Designing an antibody Fv against ribosome-associated translation inhibitor RaiA

Target sequence: MDLVLKGRGVRITDQIRRTAEHKLGKLSRLDPKVTRLEVEVTKEPNPRIDGGHRVEVACTTPRRVFRAEAAGEDVATALDQVLKRLERQILSYRGKLRRRRQSHGLESLP

Starting Fv, numbered sequentially along each chain: VH: EVQLQQPGPVLVKPGPSVKISCKASGFTFTFAEMHWVKQSHGKSLEWIGLVYPDDGDTYYNQQFKGKATLTVDTSSSTAYMDLNSLTSEDSAVYYCTRFEFGPYALDVWGTGTTVTVSS VL: QIVLTQSPALMAASPGEKVTITCSVSSSSVSNRFHWYQQKSETSPKPWIYGTSNLASGVPVRFSGSGSGTSYSLTISSMEAEDAATYYCQQDNGFLSTFGGGTKLEIK

Co-folded model of the target and the binder:
């Protein structure tokens, strides 16, 4: 799994990199077919969130690209929200595939 | 220096439980996954499960659900495994080991704790 | 459940011989989730080859790994006495990790 991390108006520090790797690395457990994570970190434009950040993630699998974004007080908080949204999308999609395979007499995906 | 320290051998009776510690040092505990592995005398390595130190989430090998309980104490950088309802089948060496994003492997192993269940 | 079958379970090799250990996986794995560990008597396993073909730190260059899908191998180009050990394959797919039964490699 490749992780690509980009900042727009935000310096990508070692702390931000390690935090993203740790939190988003959990997606490789949820779906081992994830091949690429593209992460973009920007300064949160909403003036009501002082010092905050917005994070956008594209999670690529052979069948589909899952996308989510969120904002938070810091990068870690935004990543937690993005992770939750990506987990929900991946689990929902895998549920659809399992139902289709069962209706065609197949037991599971490899 | 990265280390996972486990207690020495323990001898226990069938029936009760045992709790094995794994003290981590030399790395950021909350950025790891802590895994547990059973090695029976005569060879097999069996994966028991993992715990995420940052939020306490756990995932188990189905064979060990109900047998093993994995927990962490982040203030002491210590992972724990509790084995309940002990039988002679639980006699083995138990390892804690670390996974980090990057090598995608169990790169640091504890010294192992030999559990002997006398029957 | 995913089953890893190592072959052979036990072998011996003379110094200088080429050694190949295989691991078959009951369903396809991905290359970066497949690993090898070395274990010597009375010690913990050590990471040896990770992501199918990457040597862990300190592993001699005479070791190599290859494979894809359901078939993986560890090769020693020229056996040395210090290579006598048990080797385990592992796949780490999803929330299930599985080890092979091990290959005990002895020096003749």
């Amino acid at each position: 799994m490749d992780l690509v991390l980009k900042g727009r108006g935000v310096r990508i520090t070692d702390q931000i990199r390690r935090t993203a790797e740790h939190k988003l690395g959990k997606l490789s457990r949820l779906d081992p077919k994830v091949t690429r994570l593209e992460v973009e970190v920007t300064k949160e434009p909403n003036p009501r969130i002082d010092g905050g950040h917005r994070v956008e993630v594209a999670c690529t699998t052979p069948r589909r690209v899952f996308r989510a974004e969120a904002a938070g007080e810091d990068v870690a908080t935004a990543l937690d929200q993005v992770l939750k949204r990506l987990e929900r999308q991946i689990l929902s999609y895998r549920g659809k595939l399992r139902r289709r395979r069962q209706s065609h007499g197949l037991e599971s995906l490899p | 220096e990265v280390q996972l320290q486990q207690p020495g051998p323990v001898l226990v009776k069938p029936g009760p439980s045992v709790k094995i510690s794994c003290k981590a040092s030399g790395f950021t505990f909350t950025f790891a996954e802590m895994h547990w592995v059973k090695q029976s005398h005569g060879k097999s390595l069996e994966w028991i499960g993992l715990v995420y130190p940052d939020d306490g989430d756990t995932y188990y090998n189905q064979q060990f659900k109900g047998k093993a309980t994995l927990t962490v104490d982040t203030s002491s950088s210590t992972a724990y495994m509790d084995l309940n309802s002990l039988t002679s089948e639980d006699s083995a060496v138990y390892y804690c080991t670390r996974f980090e994003f990057g090598p995608y492997a169990l790169d640091v192993w504890g010294t192992g704790t030999t559990v002997t269940v006398s029957s | 459940q995913i089953v890893l079958t190592q072959s052979p379970a036990l072998m011996a090799a003379s110094p200088g011989e080429k050694v190949t250990i295989t691991c078959s996986v009951s369903s396809s794995s991905v290359s970066n989730r497949f690993h090898w560990y070395q274990q010597k008597s009375e010690t913990s396993p050590k990471p040896w080859i990770y992501g199918t073909s990457n040597l862990a730190s300190g592993v001699p260059v005479r070791f190599s790994g290859s494979g894809s899908g359901t078939s993986y191998s560890l090769t020693i180009s020229s056996m040395e006495a210090e290579d006598a050990a048990t080797y385990y394959c592992q796949q780490d797919n999803g929330f299930l990790s599985t080890f092979g039964g091990g290959t005990k490699l002895e020096i003749k």

All structures and binding effects here are computed, not measured.

1. The first variant changes heavy Asp54 to Glu, Tyr104 to Trp and Ala105 to Leu. In a word, the prediction is worse, and by a wide margin. In the parent, Asp54 hydrogen-bonds to target His22, Tyr104 grazes target Met1, and Ala105 has no steady contact. All three side chains grow, which may crowd the site, but the variant has no reliable pose to show this.

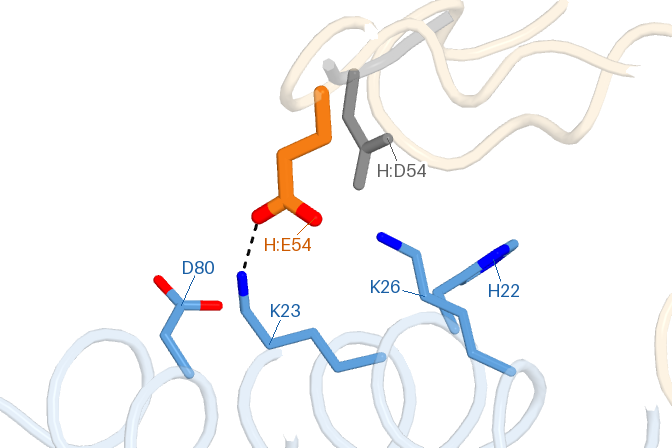
Heavy Asp54 to Glu near target His22, Lys23 and Lys26, with old side chains gray, new ones orange and target residues blue. The close-ups each come from a single predicted structure, whose polar contacts are dashed; the description keeps to bonds found in a majority of the models.

2. Changing heavy Leu50 to Asp and light Asn93 to Val appears highly detrimental to predicted binding. Leu50 lies at the edge of target Arg29, and Asn93 rests against target Pro32. An acid near arginine and a hydrophobic group near proline both sound reasonable, yet no dependable pose emerges, and the cause stays open.

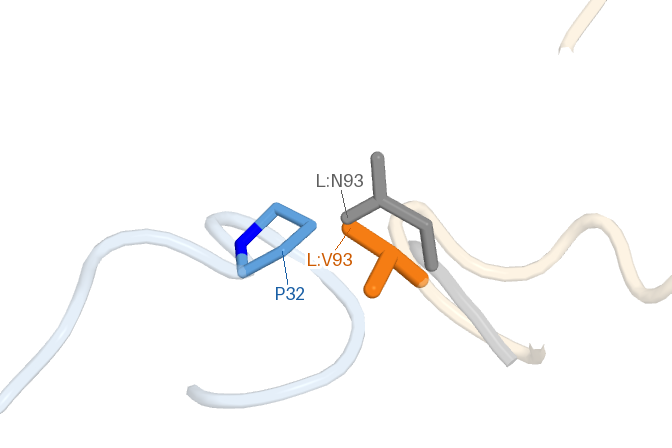
Light Asn93 to Val beside target Pro32, overlaid on the parent's pose.

3. Note on heavy Phe99 to Thr with heavy Tyr104 to Trp: predicted affinity improves. Position 99 only brushes target Arg29, before and after. Position 104 trades its glancing contact with target Met1 for packing on Gly25, while light Asn93 loses its packing on target Pro32. Glycine leaves a helix surface exposed, which plausibly suits a broad indole ring. Trp104 was also in variant 1, so its partners evidently matter. This variant becomes the parent.

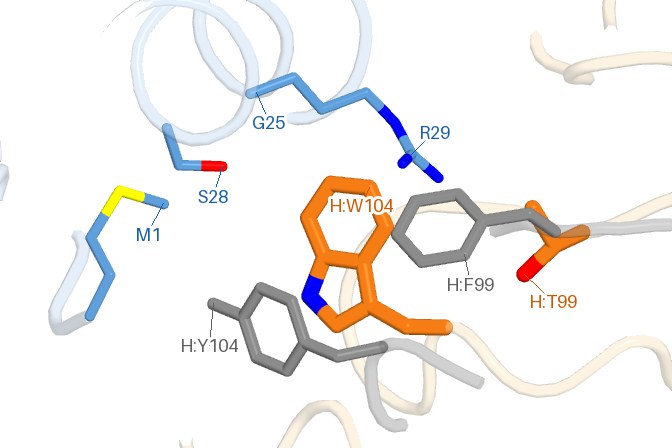
Heavy Tyr104 to Trp and Phe99 to Thr, with target Met1, Gly25, Ser28 and Arg29.

4. The binding prediction for heavy Ala32 to Leu with light Gly94 to Trp and Phe95 to Asp is a large loss. Ala32 skims target His22, the Gly94 backbone hydrogen-bonds to target Arg29, and Phe95 lies against target Arg29 and Leu30. Swapping that ring for a charge may remove useful nonpolar contact, though the variant cannot be placed with confidence.

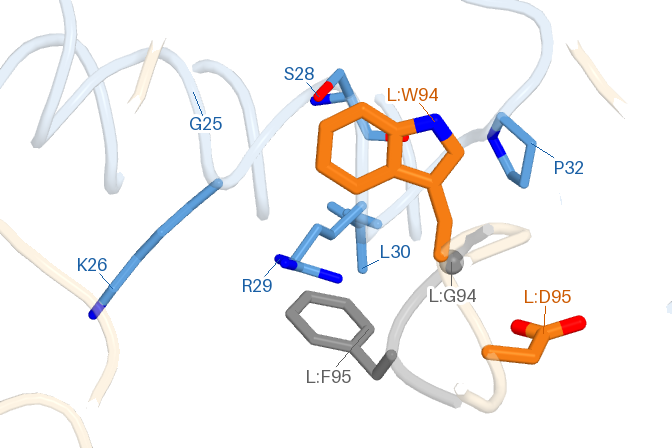
Light Gly94 to Trp and Phe95 to Asp near target Arg29 and Leu30, overlaid on the parent's pose.

5. Bearing heavy Asp57 to Glu, light Asp92 to Pro and light Ser97 to Asp, the binder is predicted to hold the target more strongly. The longer Glu57 turns a marginal contact with target Lys26 into a salt bridge. Position 92 gives up its salt bridge to target Arg29 for a backbone hydrogen bond, and position 97, previously without steady contact, takes over the bridge.

Heavy Trp104 now also packs on target Ser28, and light Arg33 and Asn93 on target Pro32. Light Gly94 loses a backbone hydrogen bond to Arg29, but Arg33 no longer sits close to that like charge. Better charge pairing is a likely explanation, and all three mutations carry forward.

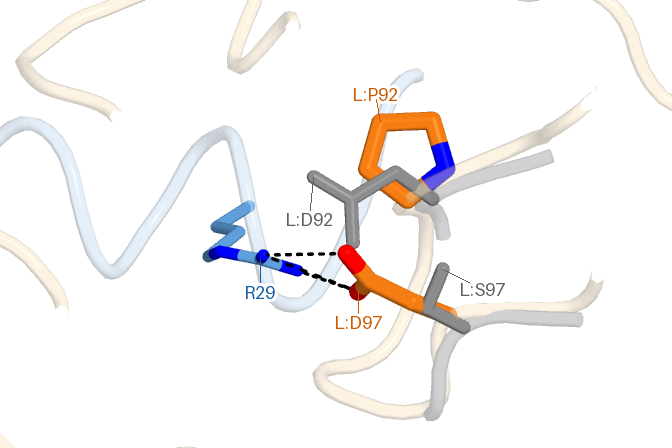
Light Asp92 to Pro and Ser97 to Asp around target Arg29, with the earlier binder overlaid on the new pose.

6. Carrying heavy His35 to Trp and Asp55 to Gln, the binder forms a predicted interaction far weaker than the parent's. Position 35 barely reaches target Arg29 either way. Neutral Gln55 loses the salt bridge to target Lys26 and only grazes target Lys23 and Asp80. Light Gly94 regains its bond to Arg29, but light Pro92 loses its own, and packing of heavy Trp104 on target Ser28 and light Asn93 on target Pro32 disappears. The missing charge probably contributes, as may the bulk at 35.

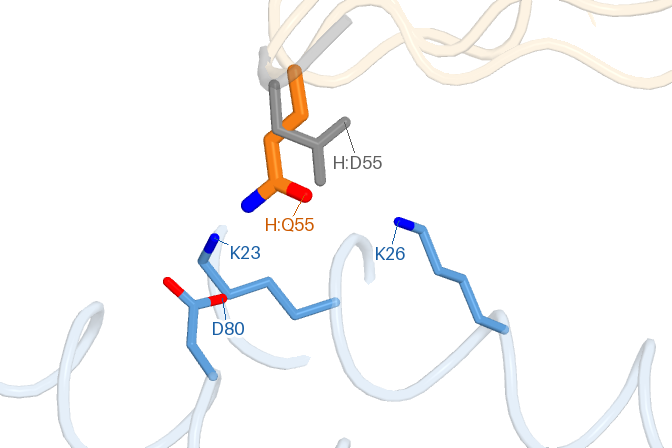
Heavy Asp55 to Gln, with target Lys23, Lys26 and Asp80.

7. Summing up heavy Tyr52 to His with light Pro92 to His, the prediction is much worse. Tyr52 packs on target His22 and Lys26, and the Pro92 backbone hydrogen-bonds to target Arg29. Histidine offers less ring surface than tyrosine and lacks proline's backbone restraint. Either could matter, but no trustworthy pose is available.

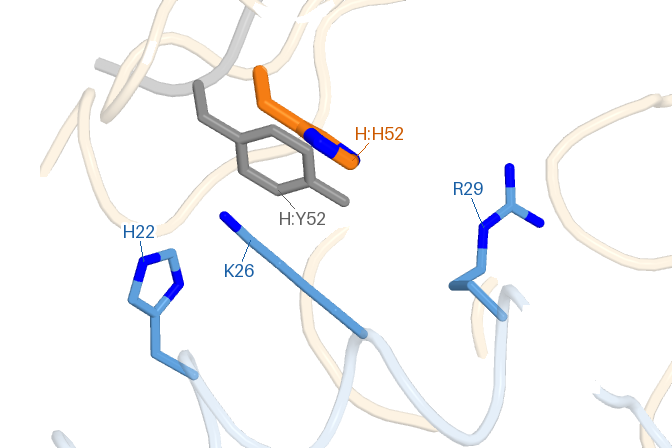
Heavy Tyr52 to His, with target His22, Lys26 and Arg29.

8. Changing heavy Phe31 to Gln, heavy Trp104 to Glu and light Gly94 to Ile appears very harmful to predicted binding. In the parent, Phe31 covers target Arg18, Thr19 and His22, with a backbone hydrogen bond to His22. Trp104 covers target Gly25, Ser28 and Arg29, and Gly94 has a backbone-to-backbone bond with Arg29. The pose becomes uncertain, plausibly because two aromatic surfaces go at once.

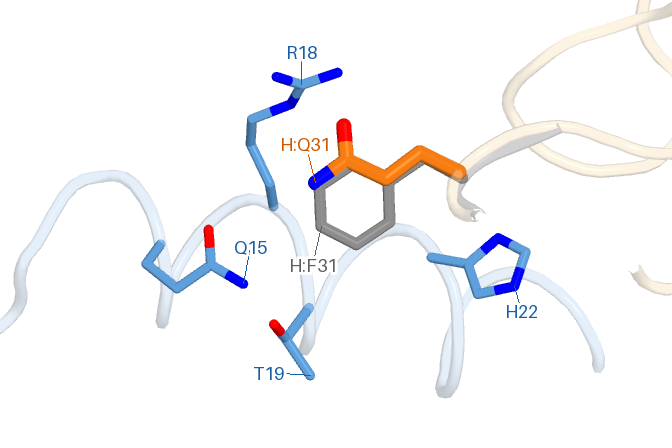
Heavy Phe31 to Gln near target Arg18, Thr19 and His22, overlaid on the parent's pose.

9. Note on heavy Ala32 to Thr with light Asn93 to Asp: affinity is expected to rise. Thr32 skims target His22 as alanine did, and Asp93 packs on target Pro32 as asparagine did, so the contacts do not explain the gain. Extra negative charge near a basic surface is one possibility. This variant is the new parent.

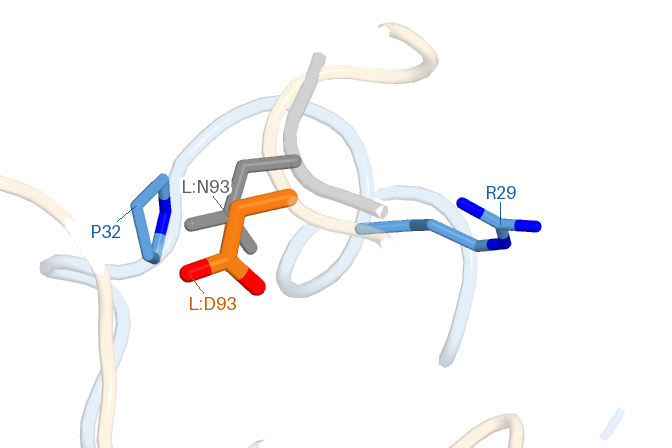
Light Asn93 to Asp, with target Arg29 and Pro32.

10. The computed binding call for heavy Trp104 to Leu with light Gly94 to Tyr is essentially no change. Leu104 still packs on target Arg29 but no longer on Gly25 or Ser28, and light Phe95 loses its packing on target Lys26. Tyr94 keeps the backbone bond to Arg29 and adds packing on target Pro32, Arg94 and Pro110. Gains and losses may cancel, and the parent is retained.

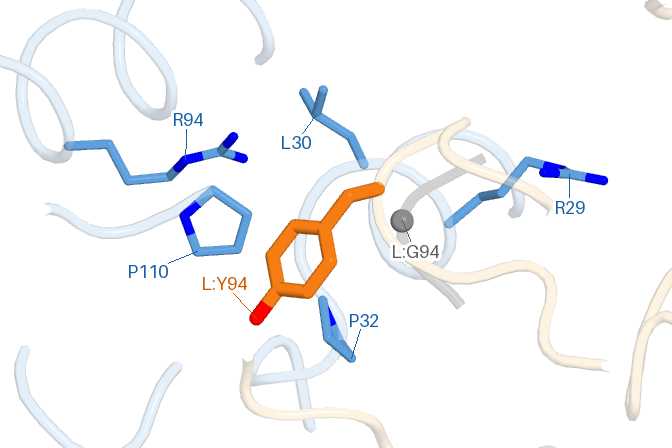
Light Gly94 to Tyr, with target Arg29, Pro32, Arg94 and Pro110.

11. With heavy Tyr52 to Phe and Trp104 to Phe, the binder is modelled to bind much less strongly. Phe52 keeps target Lys26 but loses packing on His22, and Phe104 packs only on target Arg29. The salt bridge from heavy Glu57 to Lys26 gives way to one from heavy Asp54, and light Arg33 loses a hydrogen bond to target Ser28. Position 104 shrinks as in variant 10, but perhaps nothing compensates this time.

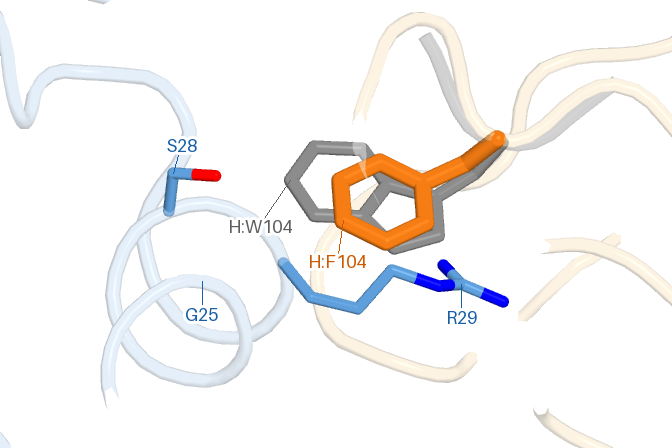
Heavy Trp104 to Phe near target Gly25, Ser28 and Arg29, with the earlier binder overlaid on the new pose.

12. Carrying heavy Glu57 to Leu, light Arg33 to Lys and light Asp97 to Leu, the binder has a computed interaction far weaker than the parent's. The two leucines cannot replace the salt bridges to target Lys26 and Arg29. Lysine also has fewer hydrogen-bond donors than Arg33, which bonds to target Ser28, including its backbone. These losses could explain why no convincing pose is found.

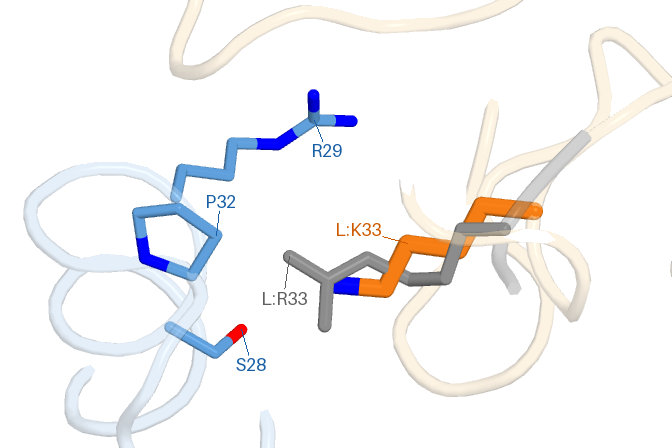
Light Arg33 to Lys, with target Ser28, Arg29 and Pro32.

13. For heavy Phe31 to Tyr, heavy Tyr52 to Glu and light Phe95 to Trp, the short prediction is far worse. The parent's three rings lie along the target helix: Phe31 on Arg18, Thr19 and His22, Tyr52 on His22 and Lys26, and Phe95 on Lys26, Arg29 and Leu30. Two rings grow and one becomes an acid. With the pose unresolved, none can be singled out.

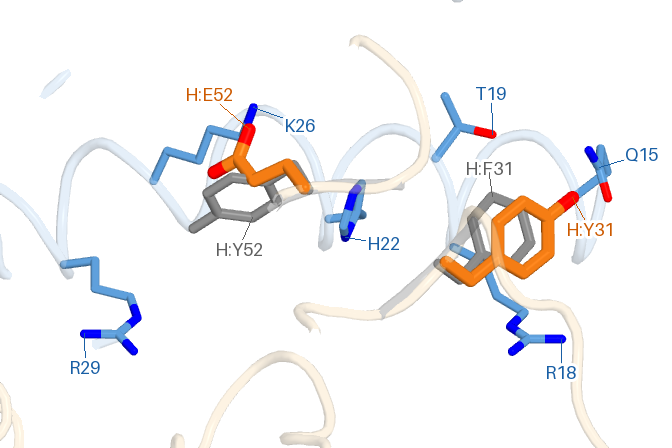
Heavy Phe31 to Tyr and Tyr52 to Glu near target Arg18, His22 and Lys26, overlaid on the parent's pose.

14. Changing heavy Thr28 to Ser and light Asp97 to Ser appears strongly detrimental to modelled binding. Position 28 just touches target Arg18 in both designs. Ser97 only grazes target Arg29 where the acid formed a salt bridge, and heavy Trp104 loses its packing on target Ser28. The lost bridge is the likelier cause, although it is not tested alone.

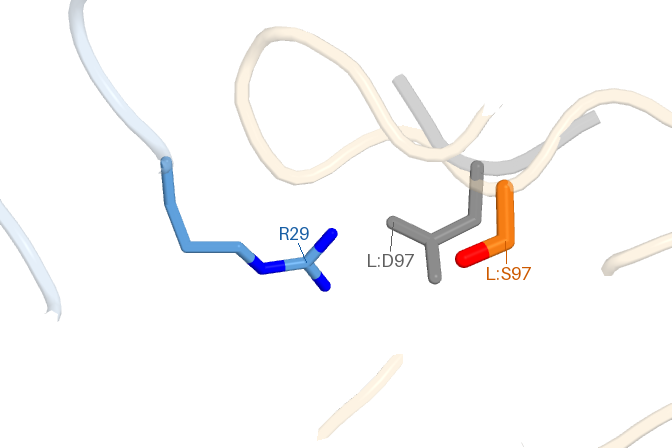
Light Asp97 to Ser beside target Arg29.

15. Note on heavy Tyr52 to Glu with light Pro92 to Met and Gly94 to Tyr: predicted affinity falls sharply. These positions supply packing on target His22 and Lys26 and backbone bonds to target Arg29, and the variant has no reliable pose. Tyr94 was accommodated in variant 10, so suspicion falls more on the other two mutations.

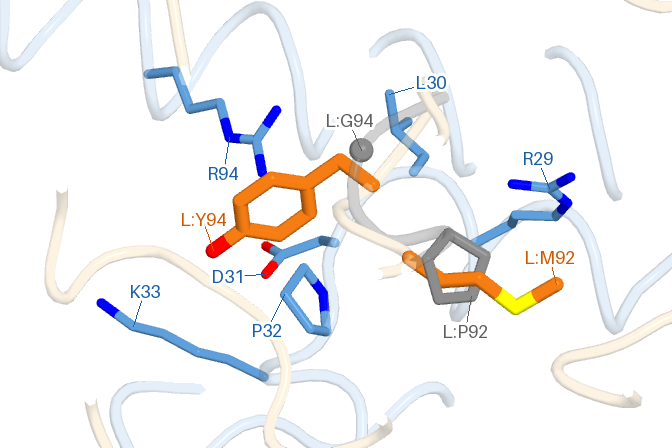
Light Gly94 to Tyr and Pro92 to Met near target Arg29 and Pro32, overlaid on the parent's pose.

The best design is variant 9, with a confidently modelled interface and far better predicted binding than the start. It carries heavy Thr32, Glu57, Thr99 and Trp104, and light Pro92, Asp93 and Asp97.

Final sequence: VH: EVQLQQPGPVLVKPGPSVKISCKASGFTFTFTEMHWVKQSHGKSLEWIGLVYPDDGETYYNQQFKGKATLTVDTSSSTAYMDLNSLTSEDSAVYYCTRTEFGPWALDVWGTGTTVTVSS VL: QIVLTQSPALMAASPGEKVTITCSVSSSSVSNRFHWYQQKSETSPKPWIYGTSNLASGVPVRFSGSGSGTSYSLTISSMEAEDAATYYCQQPDGFLDTFGGGTKLEIK

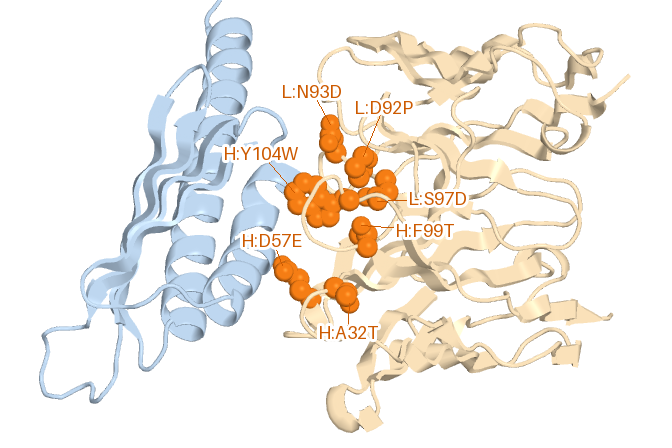
The final complex, with the target pale blue, the binder pale orange and side chains that differ from the start as orange spheres.

The predictions favor a binder that meets this target's basic helix with acids and aromatic rings. Heavy Asp54 pairs with target Lys23 and hydrogen-bonds to His22, heavy Asp55 and Glu57 pair with Lys26, and heavy Glu33 and light Asp97 with Arg29. Rings cover the same face: heavy Phe31 and Tyr52 around target His22, heavy Phe101 and Trp104 over Gly25, and light Phe95 across Lys26, Arg29 and Leu30. Light Arg33 hydrogen-bonds to target Ser28, and the backbones of light Pro92 and Gly94 to Arg29.

The predictions disfavor neutralizing the acids at heavy 55, heavy 57 or light 97, and replacing the contact rings with acids. Even modest swaps of heavy Tyr52 occur only in much poorer variants, while a smaller heavy 104 breaks even only alongside light Tyr94. Because every variant combines mutations, these preferences for individual positions remain inferences.